Ranking minibinder variants against very short patch repair endonuclease

The target is very short patch repair endonuclease: MKQCFEKPSEEVSERMRKVKSRGTGLEKRMESILRGLGIRYQKQPNLRGNPDFRISGTNVLIFCDSSFWHGKREKEITGEAFKKNREFWKKKLIENRKRDARNNRALRKSGWSVQRFLDTDMLKKPDKVINRISRIINEAKG

The starting design is a 63-residue minibinder: SKEQRADDLVIDMESALRDLRRQIDQDREDQGHISAEDIAPMVGIAADYVALLARKIERIAAE

Computed backbone of the complex, before any changes:
């Protein structure tokens, strides 16, 4: 019986990918959720507002939002730069909300289903996020 | 677990910095330019947030 050298197994490659993806970021956490649901997607579609994902075969766009830059953690920050620039930061949060609203309206007018998820929900309440995505996808296909 | 809680805080840091880059790019596009004076307060605030998260990780490690 003849033996040949083979490239690393798919099991080794898969193990390496799993190790490398752990702790890499919010987008990787959403990818893990989508893959676990068997959902195909495009990363970083070139659309207004820079959505993080588009769900293949649907009109669903996903944005993964940082809770810090969306105003959820203001009371926790005590550093000198924050104290010095508190009014600047508040103004920036308002501008962000206005910009998000404009982008959402434009995308929806073009027929997109715009879905935003906060990092805190994705990290602390993954079952809630999974259930919401399932409903959105079922509605988009139904 | 202590490991998962700490890792979630690192993800939070990464997400905040990614959004800092996006905000700088958006301001440049909206205003046609951006200076160090425009960037400095955003970076300072983000750095304060990262420092807060770092202290939370230290507390977790000490549990």
């Amino acid at each position: 019986m003849k033996q040949c050298f083979e490239k690393p197994s798919e099991e080794v490659s898969e193990r390496m990918r799993k190790v490398k993806s752990r702790g890499t970021g919010l987008e990787k956490r959403m990818e893990s959720i989508l893959r676990g649901l068997g959902i195909r997607y495009q990363k970083q579609p070139n659309l207004r507002g820079n959505p993080d994902f588009r769900i293949s075969g649907t009109n669903v766009l996903i944005f993964c939002d940082s809770s810090f830059w969306h105003g959820k953690r203001e009371k926790e920050i005590t550093g000198e730069a924050f104290k010095k620039n508190r009014e600047f930061w508040k103004k920036k949060l308002i501008e962000n909300r206005k910009r998000d609203a404009r982008n959402n309206r434009a995308l929806r007018k073009s027929g997109w289903s715009v879905q935003r998820f906060l990092d805190t929900d994705m990290l602390k309440k993954p079952d809630k996020v999974i259930n919401r995505i399932s409903r959105i996808i079922n509605e988009a296909k139904g | 677990s202590k490991e998962q809680r700490a890792d979630d805080l690192v993800i939070d840091m990464e997400s905040a910095l990614r959004d800092l880059r996006r905000q700088i790019d958006q301001d440049r596009e909206d205003q046609g330019h951006i200076s160090a004076e425009d960037i400095a307060p955003m970076v300072g605030i983000a750095a304060d947030y990262v420092a807060l998260l770092a202290r939370k990780i230290e507390r977790i490690a000490a549990e």

All structures and binding effects described here are computed predictions, and none is a measurement.

The first trial changes the binder's E to I at position 14, D to N at position 48 and L to I at position 53, and is predicted to render it less potent at binding. Originally, E14 hydrogen-bonds to the backbone of target G25, and D48 to that of target A81 and F82, while L53 only grazes the target. The variant has no reliable pose, but isoleucine cannot supply E14's side-chain hydrogen bond, which may be part of the cost.

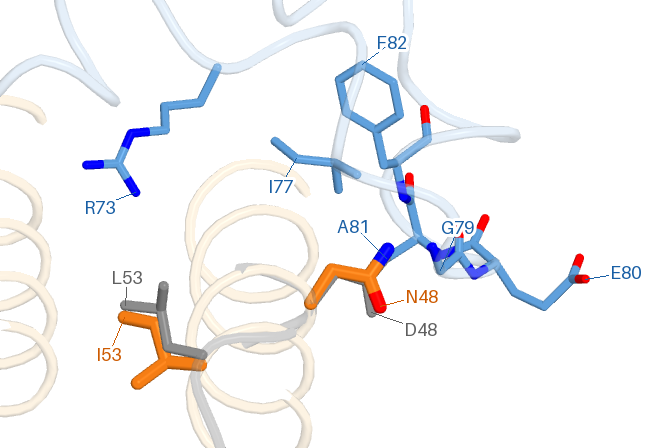
D to N at position 48 and L to I at position 53, laid onto the earlier pose near target R73, A81 and F82, with old side chains gray, new ones orange and target residues blue. Only one of the repeated predictions is pictured each time, with dashes for its possible hydrogen bonds; some don't hold up in repeat predictions, and the text doesn't count them.

The second trial combines E to K at position 14, R to G at position 22 and K to R at position 56. Predicted affinity is lower than for the best design so far, still the start. Binder R56 keeps the salt bridge to target E76, but K14 loses the hydrogen bond to target G25, and G22 gives up the salt bridge to target D52. Either loss could matter, as could glycine's tendency to loosen a helix.

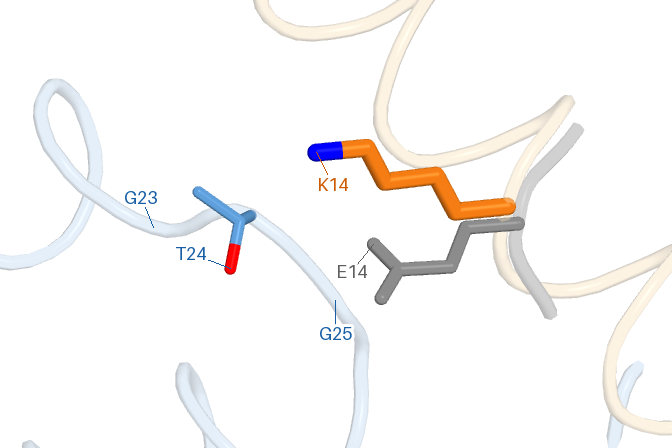
E to K at position 14, beside target G23, T24 and G25.

The third trial, A to T at position 46, is predicted to preserve affinity. Both side chains only brush target F68 and W69, so the extra bulk seems to add little. The starting design stays.

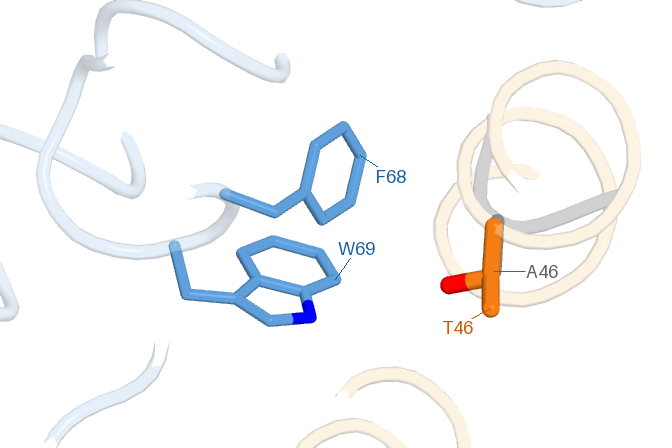
A to T at position 46, beside target F68 and W69.

The fourth trial brings I to L at position 45, Y to F at position 49 and K to L at position 56, and greatly weakens computed affinity. In the start, I45 nestles among target F68, F82, F88 and W89, Y49 lies against target F68, R73 and I77, and K56 pairs with target E76. The variant cannot be placed with confidence, so altered branching, a missing hydroxyl and a lost charge all remain possible causes.

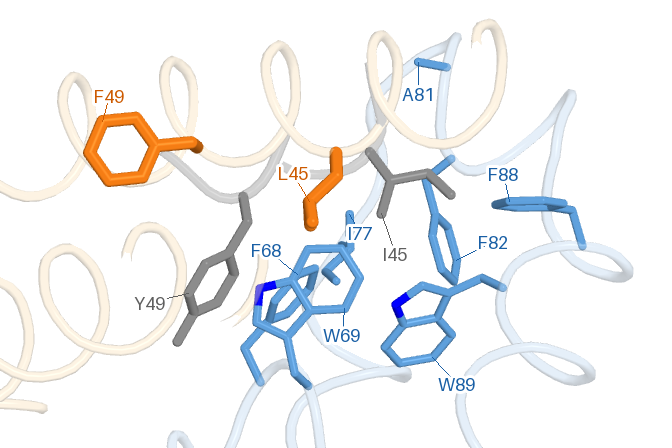
I to L at position 45 and Y to F at position 49, laid onto the earlier pose near target F68, I77, F82, F88 and W89.

The fifth trial, L to D at position 20, is predicted to be highly detrimental to binding. Binder L20 rests against target W69. No dependable pose emerges for the variant, but a reasonable inference is that a short, charged side chain, costly to strip of water, is a poor partner for that aromatic ring.

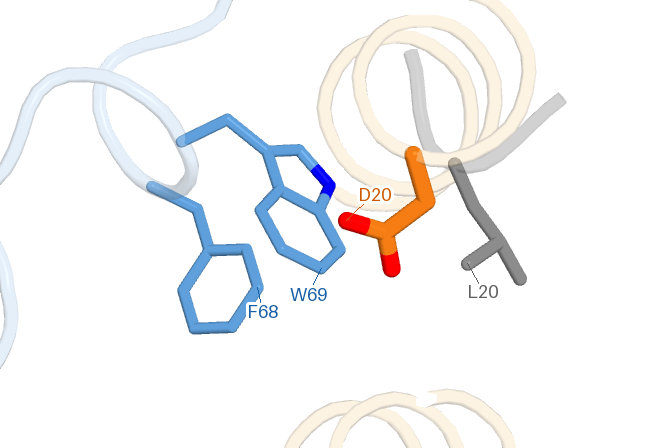
L to D at position 20, laid onto the earlier pose near target F68 and W69.

The sixth trial, D to T at position 38, renders the modelled binder neither more nor less potent. D38 has no consistent target contact and T38 only skims target F88, which suggests a tolerant spot at the rim. The substitution is not kept.

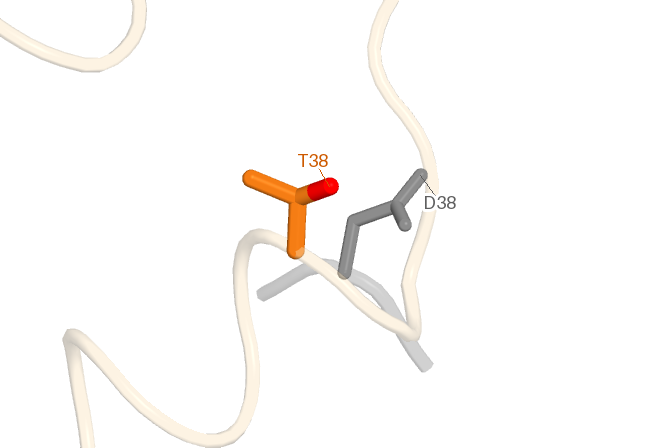
D to T at position 38, with no target residue close enough to draw.

The seventh trial makes D to Q at position 8, S to E at position 15 and D to A at position 30. Expected affinity is lower than for the best design so far. The two aspartates' salt bridges, to target R29 and R99, disappear, and E15 puts a negative charge near target D119. Binder I11 also loses its packing against target L26 and L123. Lost attraction and new repulsion may both contribute.

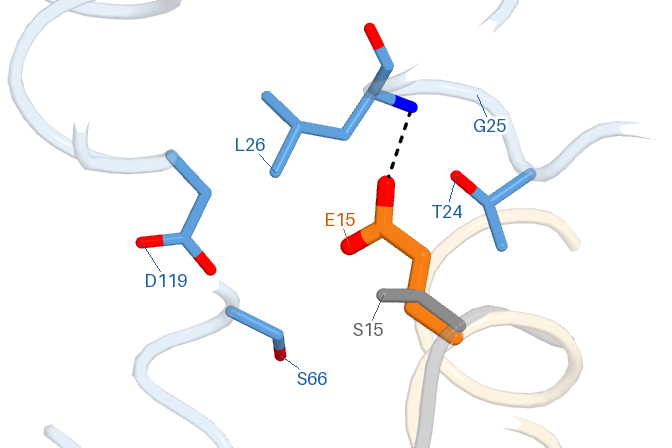
S to E at position 15 near target L26, S66 and D119, with the old binder laid onto the new pose.

The eighth trial, with P to A at position 41, M to K at position 42 and L to R at position 52, is predicted to reduce affinity. Binder P41 and M42 originally touch target F88, and L52 touches target E76 and I77. The new contacts are uncertain, though charged side chains may serve these largely hydrophobic contacts less well.

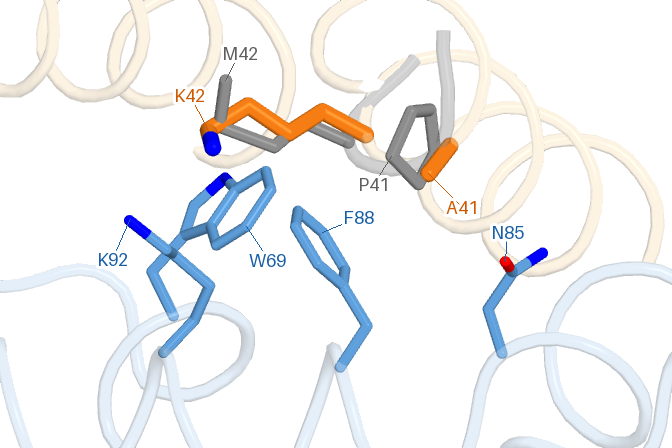
M to K at position 42 and P to A at position 41, with target W69, N85, F88 and K92.

The ninth trial introduces R to N at position 18, D to P at position 19 and Q to Y at position 26, and weakens predicted affinity. Gone are R18's salt bridges to target E27 and D52, D19's hydrogen bond to the backbone of target S66, and Q26's hydrogen bond to target R99. The pose shifts, and binder R22 loses target D52 too. Dismantling this polar network is a plausible cause, and proline may also distort the first helix.

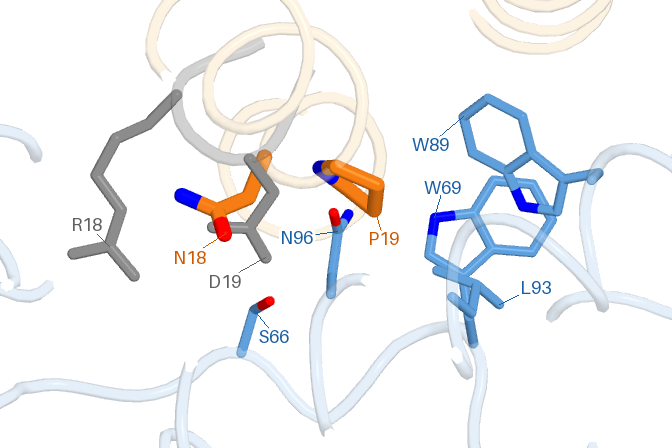
R to N at position 18 and D to P at position 19 near target S66 and W69, with the old binder laid onto the new pose.

The tenth trial, D to L at position 12, is predicted to render the binder far more potent. D12 forms a salt bridge with target R73, but also sits close to the negative target D119. Leucine gives up the bridge and packs against target D119 and L123, while binder S15 gains a hydrogen bond to that same aspartate. Relieving repulsion and adding packing apparently outweigh the lost charge pair. This becomes the best design so far, and L12 is carried forward.

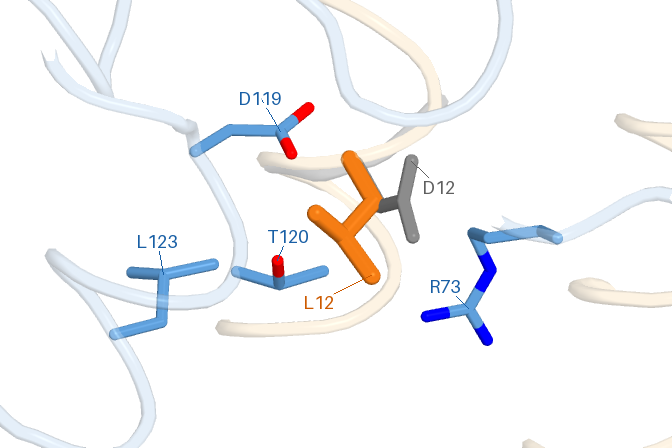
D to L at position 12, with target R73, D119, T120 and L123.

The eleventh trial adds P to R at position 41, A to P at position 46 and Y to F at position 49. Computed affinity is far lower than for the L12 design, and no trustworthy pose results. In that design, Y49 hydrogen-bonds to target R73, which phenylalanine's side chain cannot do. Proline in the middle of the second helix is another suspect, but the effects cannot be separated.

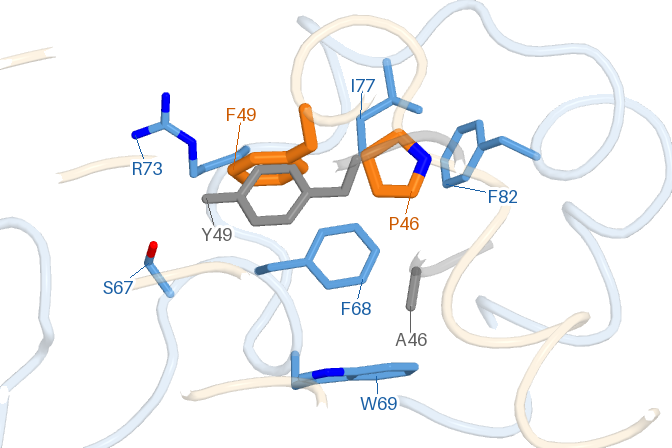
Y to F at position 49 and A to P at position 46, laid onto the earlier pose near target F68, W69, R73 and I77.

The twelfth trial, with D to T at position 8, L to H at position 20 and K to A at position 56, is predicted to reduce affinity sharply. T8 still touches target L123 but lacks the salt bridge to target R29, while K56 has little contact to lose. H20 still meets target W69, so the contacts do not fully explain the size of the drop. As with aspartate, a more polar residue may be unwelcome at position 20.

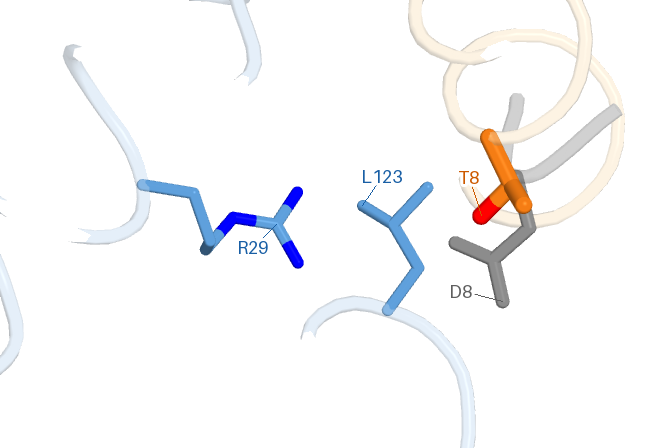
D to T at position 8, with target R29 and L123.

The thirteenth trial repeats A to T at position 46, now alongside L12, and leaves predicted affinity about as it is. This time threonine packs against target F68, while other contacts come and go. The changes may offset one another, and alanine stays.

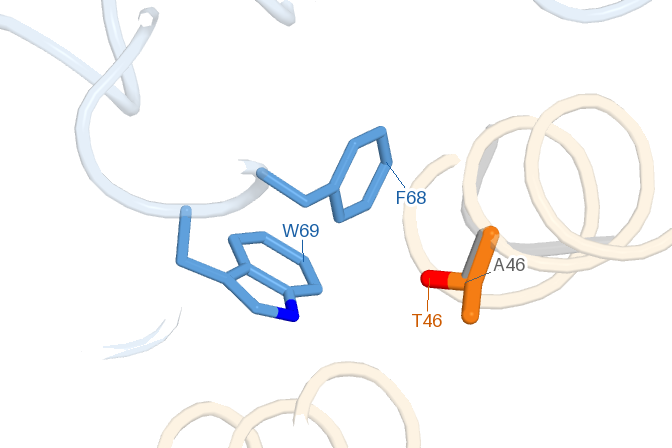
A to T at position 46, with target F68 and W69.

The fourteenth trial, E to Q at position 63, is expected to be neutral for binding. Neither residue makes lasting contact with the target from the binder's tail, which probably explains the indifference. The substitution is not kept.

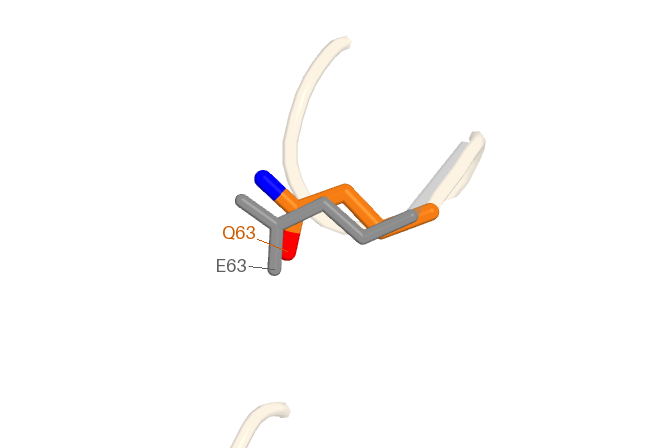
E to Q at position 63, with no target residue near enough to show.

The fifteenth trial makes L to K at position 12, R to Y at position 18 and Y to S at position 49, rendering the modelled binder far less potent. K12 still touches target L123, but both it and binder S15 lose their contacts with target D119. Y18 hydrogen-bonds to target E27 where arginine forms salt bridges to both E27 and D52. The small S49 reaches target F68 but no longer R73 or I77. All three sites may share the cost.

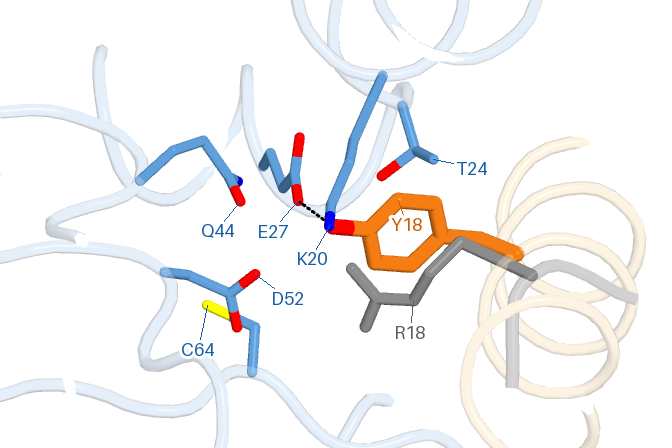
R to Y at position 18, with target T24, E27, D52 and C64.

The sixteenth trial combines P to N at position 41, I to F at position 45 and L to F at position 52. Predicted affinity is higher than for the best design so far. N41 hydrogen-bonds to target N85, which proline only rests against. F45 keeps isoleucine's aromatic partners and also reaches target A81, while F52 retains target E76 and I77. Fuller packing and the new hydrogen bond could both help, though no substitution can be credited alone. All three are kept.

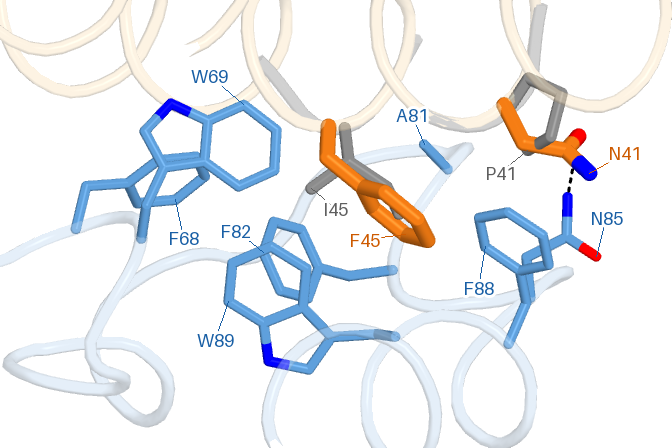
I to F at position 45 and P to N at position 41, with target F68, A81, F82, N85, F88 and W89.

The best design overall carries L12, N41, F45 and F52, has a confidently modelled interface, and is predicted to bind far better than the start: SKEQRADDLVILMESALRDLRRQIDQDREDQGHISAEDIANMVGFAADYVAFLARKIERIAAE

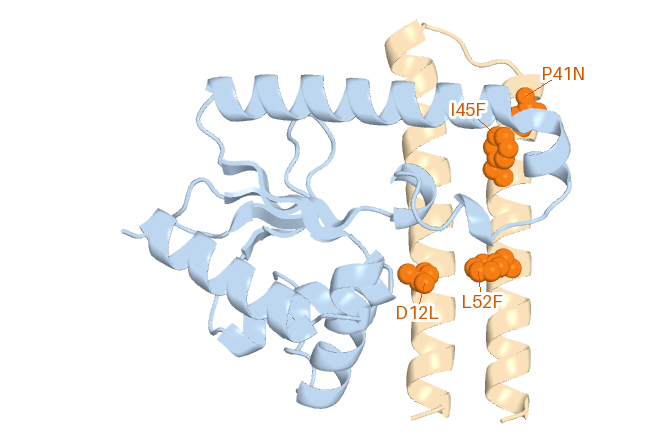
The whole final complex, with the target pale blue, the binder pale orange and side chains that differ from the start as orange spheres.

On the binder's first helix, the predictions favor hydrophobic anchors set among matched charges. The clearest evidence, from single substitutions, supports leucine over aspartate both at position 12, beside target D119 and L123, and at position 20, against target W69. Combined substitutions suggest keeping binder R18 and R22 for the acidic patch at target E27 and D52, binder D8 and D30 for target R29 and R99, and binder E14 and D19 for hydrogen bonds to the target's backbone.

On the second helix, the evidence on the main contacts comes from groups of substitutions. The predictions favor phenylalanine at position 45 in the target's aromatic cluster, tyrosine at 49 and phenylalanine at 52 around target I77, and hydrogen bonds from binder N41 and D48. Positions 38 and 63 tolerate the substitutions tried, and 46 accepts threonine. The predictions argue against negative charge near target D119, polar residues at position 20 and, more tentatively, new prolines or glycines in the middle of a helix.